# Varying a minibinder against a Mycolicibacterium metalloprotease

The target is a metalloprotease from Mycolicibacterium, or possibly one domain of it: MRGFAGQYCSKTETLYVPLSTLSPRKDSAEVIFNLAVLAHEYGHHVQHLIGTLGEMYKQARAVGEQSEPGLELSRRMELQAQCFSGMFVGSIVDTGGRFTTADYQVIANGNWDAVSPRDHGSPEHYGSWWDHGYRLNKIGECNTWLSPAGDVS

The starting design is a minibinder of 81 residues: MTDEQRERLVERAARVFREHGIPPVVALQIAHFVATGESEEALDTVLAYLRRDLRDFPAFAGVDVERLLRRIREVWREEVG

Backbone model:
Amino acid sequence: MRGFAGQYCSKTETLYVPLSTLSPRKDSAEVIFNLAVLAHEYGHHVQHLIGTLGEMYKQARAVGEQSEPGLELSRRMELQAQCFSGMFVGSIVDTGGRFTTADYQVIANGNWDAVSPRDHGSPEHYGSWWDHGYRLNKIGECNTWLSPAGDVS
Amino acid sequence: MTDEQRERLVERAARVFREHGIPPVVALQIAHFVATGESEEALDTVLAYLRRDLRDFPAFAGVDVERLLRRIREVWREEVG
């Protein structure tokens, strides 16, 4: 699979997803991974609609977007979106559709180091928050804003 | 719950969280989490998560969690119940 390719723009309320991310695949694990990426970006749309994305950017600008406190705010937002994505994938695996636990395991064991770690979280946390959302499938388990800083590095 | 009730609940809950020392962005995030509680039963689940997380997070070590959560339930009942 290719690295992260989609993004959300809050100014236009638009998900920008390249066609290569959604290209036809024979391998169901690649398709479900692309859906996980889309679900992550949809998480940002939700964060925008409820106002928390805007508040995060306001606070990050106030403390310096490239400062460690500003980057931590970004990581908490991104890791929450990862957790939401895991919840989504968990809702479609082994439910009578085409996706199976084997497809999930390819994602869970995949390469998470393709993202920018300082503002998205370490590859370890980027993957572990996703897997946490998948396994628990509870919105209350996705409160990265209350997690210790060491869990969102 | 109606959109109007949700907006008032979020605004009031966020204010209560801030009054207890919760930073503004966190307060807004968890106020929206409170608003996912559309029944007393759902709210019990929400408050259980908050109790766990607020108790264990060092940035909130000075927060009287039980008093805070009682106040959140009161606000919820006034707006939704």

The site is mostly helical. One side takes in the target's I50, G51, T52, E55, M56 and Q59, along with Q80. The other runs from K138 to P148 and includes the acidic E141 and the hydrophobic W145 and L146. All structures and outcomes here are model predictions, not experimental results.

Each mutant is compared with the parent sequence, meaning the best design so far, and its mutations are kept only if it improves on that parent.

1. I30M replaces an isoleucine in the binder's second helix. The starting design has no reliable placement on the target, so there are no contacts to assign to it. The mutant comes out behind in the prediction. It cannot be placed with confidence either, which leaves no structural explanation for why the longer, more flexible methionine does worse.

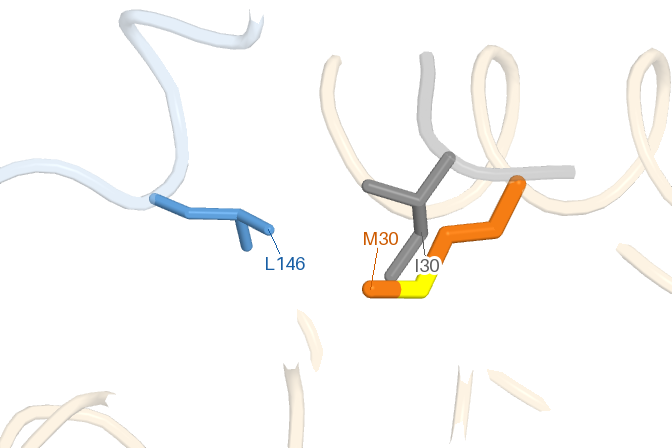
I30M is shown near target L146, with the old side chain in gray, the new one in orange and the target in blue. These views use one predicted model apiece and draw its polar contacts as dashes; only those that persist from model to model count as bonds in the text.

2. V26A+D56R shrinks a side chain in helix 2 and reverses a charge in helix 3, again with no trustworthy contacts for the old residues. The pair is predicted to be helpful and becomes the parent sequence. The binder now has a defined pose, with A26 against target W145 and R56 making no consistent contact. A small alanine may let the helix approach the bulky tryptophan, but this mutant does not separate the two mutations.

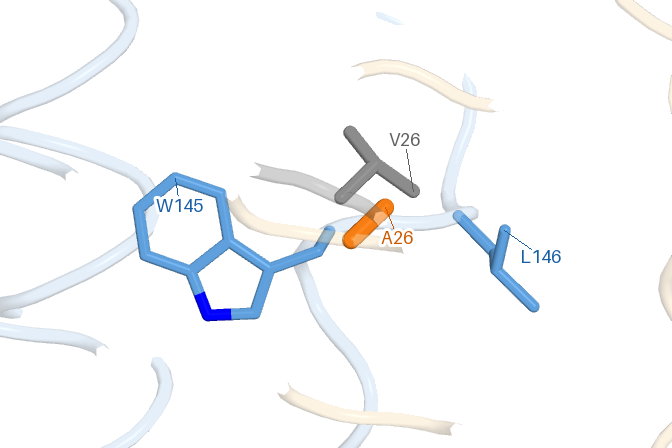
V26A is shown with target W145 and L146.

3. L28K puts a lysine in helix 2, where leucine rests on target G51 and T52. The expected result is a weaker binder. K28 keeps both contacts and also reaches target E55, though without a salt bridge. Proximity to an acid may not repay the cost of putting a charge where a hydrophobic side chain was packed.

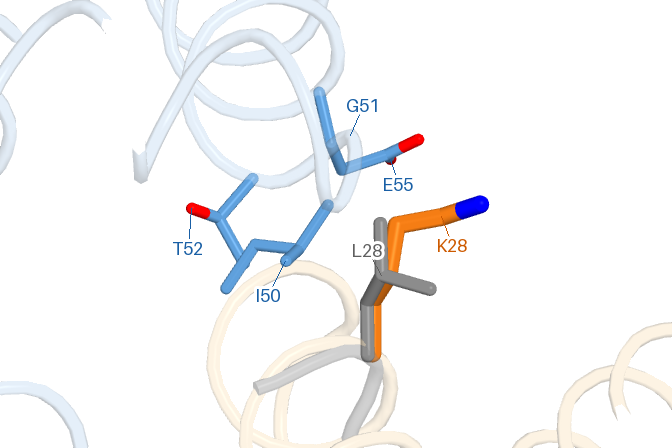
L28K is shown with target I50, G51, T52 and E55.

4. Q29L changes a helix 2 glutamine that lies against target T52 and W145 and hydrogen bonds to target Q80. The prediction is essentially unchanged, so the parent stays. L29 loses the hydrogen bond and touches target T52, E55 and W145. The binder also shifts: its H32 gains target G51 and T52 and its T36 gains target I50, while its P24 leaves target E55 and Q59 and its V25 leaves E55. The new packing may roughly offset what is lost.

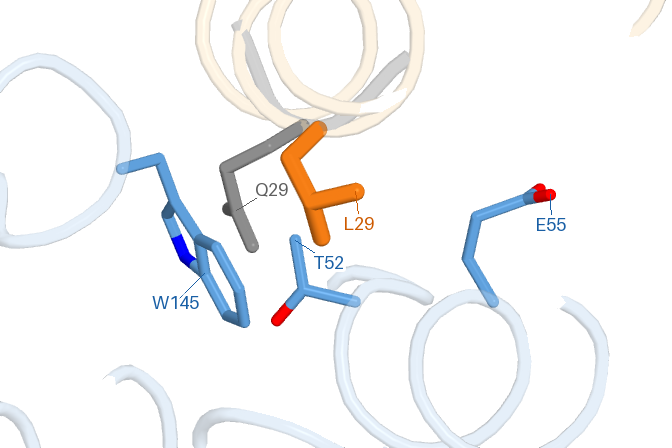
Q29L is shown with target T52, E55 and W145, the old binder laid onto the new pose.

5. L28F swaps the leucine on target G51 and T52 for an aromatic ring. This mutant falls far behind in the prediction and no longer has a dependable pose. Since target G51 has no side chain, position 28 probably sits close to the target's backbone, where a broad, rigid ring could be hard to fit.

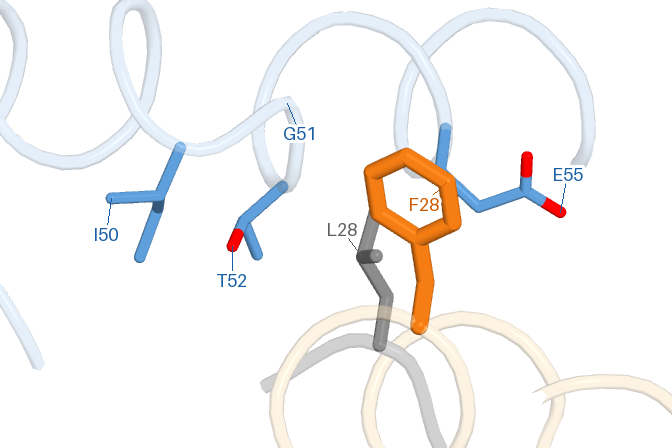
L28F is shown with target I50, G51, T52 and E55.

6. D3P places a proline near the start of helix 1, where the aspartate has no lasting contact with the target. It comes out ahead in the prediction and joins the parent sequence. P3 makes no lasting contact either, so the interface does not explain the gain. Proline often suits the first turn of a helix, and an effect on the binder's own fold is one possibility.

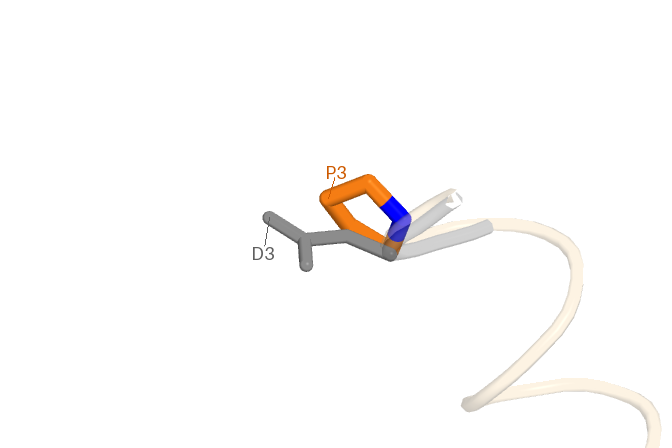
D3P is shown with no target residue close enough to draw.

7. A26E+D53S alters the alanine on target W145 and a helix 3 aspartate on target L146. Together they are predicted to be very harmful, and the binder loses its well-defined placement. A long, charged glutamate may fit poorly against the tryptophan, although D53S could share the blame.

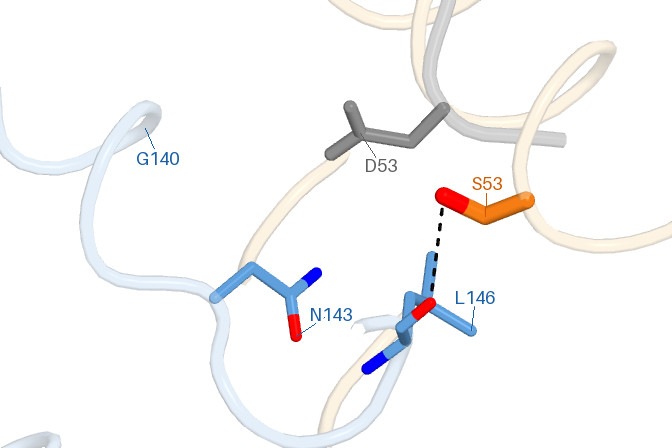
D53S is shown with target G140, N143 and L146.

8. H32Q replaces a helix 2 histidine that leans on target I50 and hydrogen bonds to its backbone. The mutant is expected to be a much weaker binder. Yet Q32 makes the same kinds of contact, and binder A26 even gains target L146. The contacts do not account for the drop, though the shape of the histidine ring may matter.

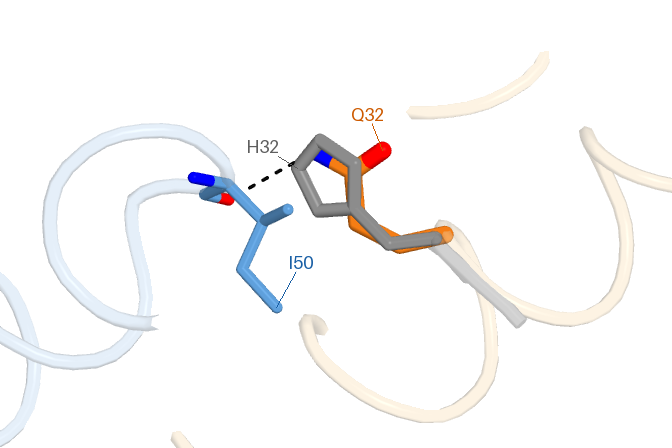
H32Q is shown with target I50.

9. V25M lengthens a helix 2 valine nestled among target T52, E55, M56 and W145. The prediction puts it far behind the parent, with no convincing pose. This position touches both sides of the site, and the space between them may suit a short, branched side chain better than a long one.

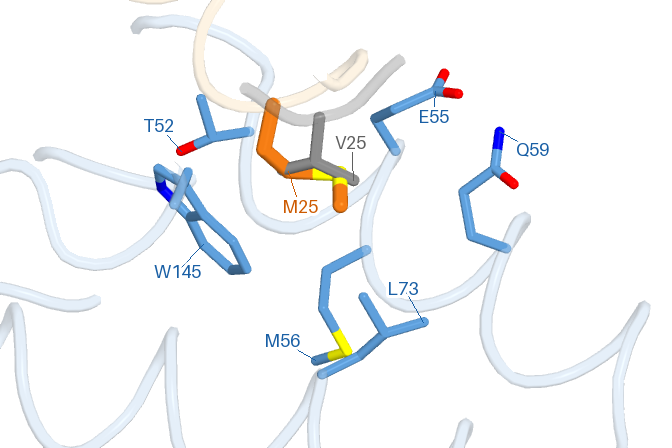
V25M is shown with target T52, E55, M56, Q59, L73 and W145.

10. V25L adds a single carbon to the same valine, amid target T52, E55, M56 and W145. It is predicted to be harmful. L25 trades target T52 for Q59, and its neighbors adjust: binder P24 loses target E55 and Q59, binder L28 exchanges target G51 for E55, and binder Q29 picks up target T52. Even a little extra bulk seems to disturb how the helix sits.

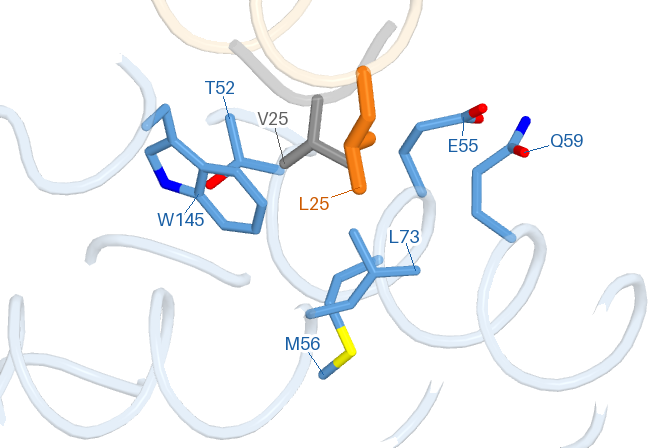
V25L is shown with target T52, E55, M56, Q59, L73 and W145.

11. F57N puts a small polar residue in the loop after helix 3, where phenylalanine lies across target L146, S147 and P148. The mutant comes out far ahead in the prediction and is the new parent sequence. N57 still touches P148 and now hydrogen bonds to the backbone of L146 and S147. This stretch of the target apparently offers free backbone groups, which an amide can pair with and a phenyl ring can only cover.

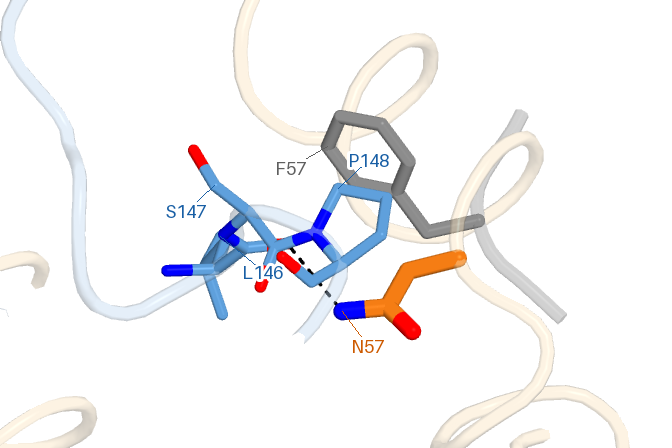
F57N is shown with target L146, S147 and P148.

12. F60I trims a loop phenylalanine that contacts target L146. The change is predicted to be harmless but no improvement, and it is not kept. I60 only grazes L146, and binder N57 loses its hydrogen bond to target S147 and its contact with target P148. Meanwhile binder A26 gains L146, which may partly compensate.

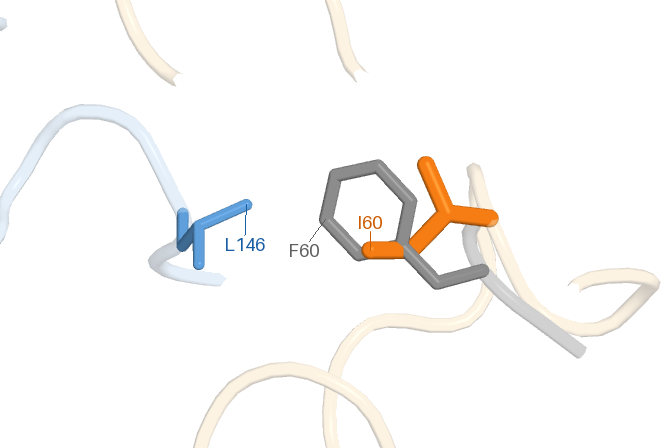
F60I is shown with target L146.

13. V25T+A26V puts a hydroxyl on the residue among target T52, E55, M56 and W145, and returns the alanine on W145 to valine. A much weaker binder is expected. T25 loses T52, and binder P24 comes away from target E55 and Q59. There are gains too: V26 adds target L146, binder Q29 touches T52 and hydrogen bonds to W145, and binder F33 reaches target N143. Polarity at 25, bulk at 26 or both may outweigh them.

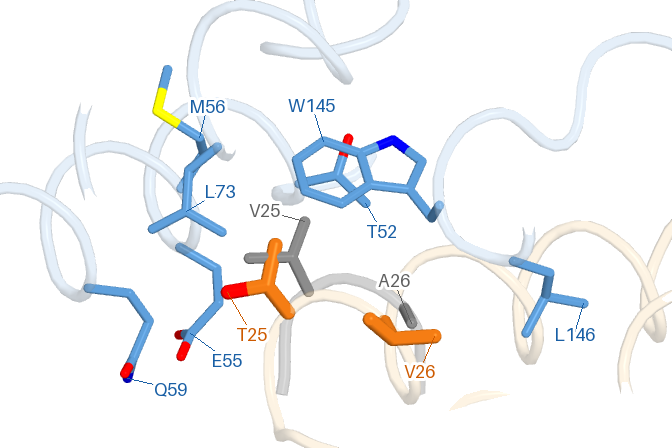
V25T+A26V is shown with target residues including T52, E55, M56, W145 and L146.

14. L28I+R56G reshapes the leucine on target G51 and T52 and removes an arginine side chain that, in this parent, just brushes target S147 and P148. The mutant comes out about level in the prediction, and the parent stands. I28 keeps the leucine's contacts and adds target E55, while G56 skims P148. Binder A26 gains target L146, and binder F33 moves from target G140 to N143. Position 28 seems to accept a similar aliphatic residue, and the arginine may add little here, unless the two effects cancel.

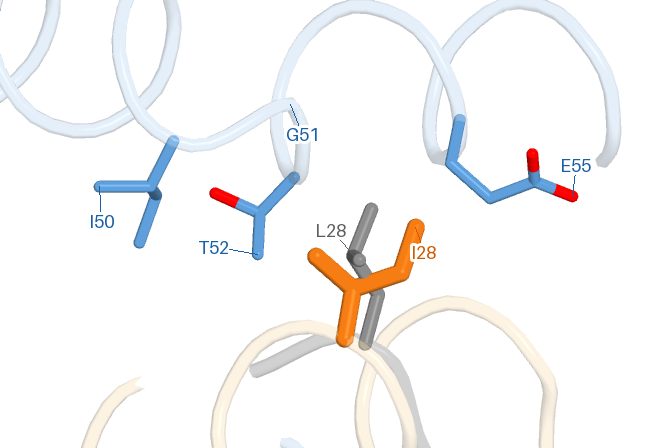
L28I is shown with target I50, G51, T52 and E55.

15. A26L+D53W enlarges both the alanine on target W145 and the aspartate on target L146. The combination is predicted to be strongly harmful, leaving the binder without a credible pose. Both new residues are hydrophobic, like those target residues, so crowding is a plausible cause. Either mutation could be responsible.

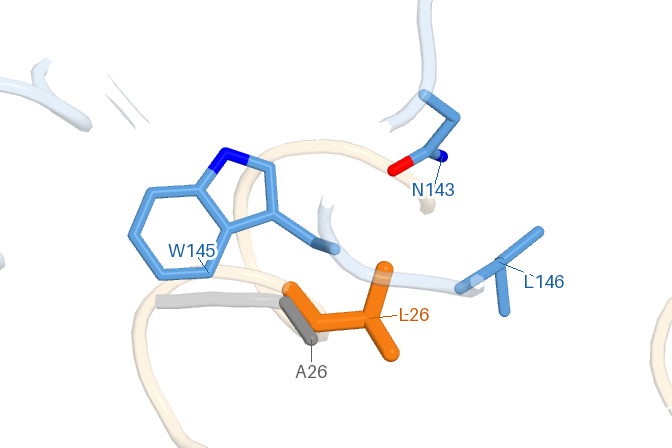
A26L is shown with target N143, W145 and L146.

16. V25K+F33I changes the valine among target T52, E55, M56 and W145, along with a helix 2 phenylalanine lying on target I139 and G140. It lands far behind in the prediction. The pose shifts, with K25 contacting target L73 and hydrogen bonding through its backbone to target Q59, and I33 only grazing target N143 and W145. Binder P24 and A26 lose their usual partners, although binder L28 and Q29 gain contacts with target E55 and T52, respectively. The lysine probably cannot occupy the valine's niche, and losing the ring may add to the damage.

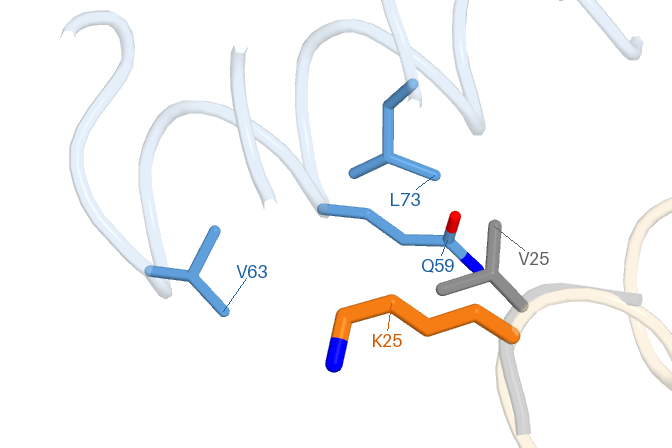
V25K is shown with target Q59, V63 and L73, the old binder laid onto the new pose.

17. I30N+D53P changes residues in helices 2 and 3 that both touch target L146. The pair is predicted to be roughly neutral and is not carried forward. Both new residues still contact L146, and N30 adds a hydrogen bond to target N143. That bond might offset a cost of proline in a helix, or both positions may simply tolerate these compact residues.

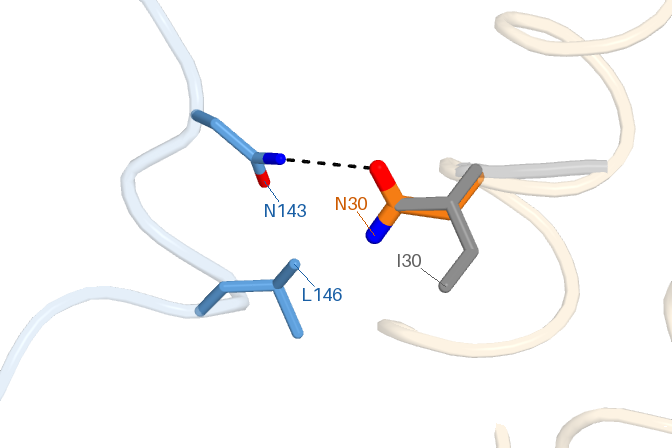
I30N is shown with target N143 and L146.

18. L54F puts a ring in place of a helix 3 leucine that contacts target L146. Predicted binding stays about the same, so the parent is kept. F54 also rests on L146, suggesting that either hydrophobic side chain can supply this contact.

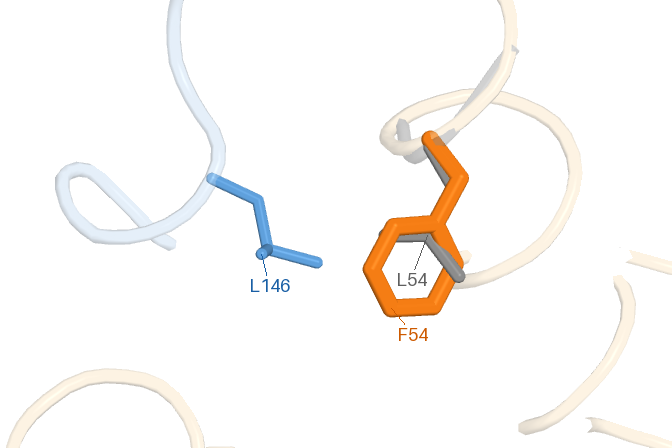
L54F is shown with target L146.

The best design overall is mutant 11, which carries D3P+V26A+D56R+F57N. It comes out far ahead of the start in the prediction, and its interface is modelled with confidence.

Its sequence is: MTPEQRERLVERAARVFREHGIPPVAALQIAHFVATGESEEALDTVLAYLRRDLRRNPAFAGVDVERLLRRIREVWREEVG

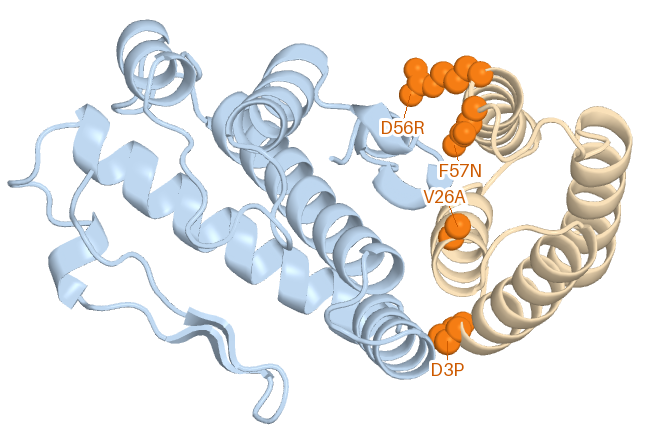
The final complex is shown with the target in pale blue, the binder in pale orange and the side chains that differ from the start as orange spheres.

What does this target want from a binder? The predictions favor a closely fitted helix 2 with compact side chains near target W145. At binder position 25, valine beats both leucine and methionine, and the pairs containing threonine or lysine do badly. At 26 the evidence points to alanine, although that position never changes alone. Position 28 favors leucine, or perhaps isoleucine, against target G51 and T52, and position 32 favors histidine over glutamine against target I50. Binder P24, Q29 and F33 fill out this face, with leucine an even trade at 29.

Around target L146 the predictions allow more latitude. Binder positions 54 and 60 each accept another hydrophobic residue, and 30 and 53 tolerate asparagine and proline together. Nearby, binder Y49 lies on target G140 and E141, and binder R52 forms a salt bridge with E141, though neither is varied. The clearest preference is at binder position 57, for an asparagine that can hydrogen bond to the target's backbone. The predictions favor keeping that polar contact while avoiding extra bulk or charge at binder positions 25, 26 and 28.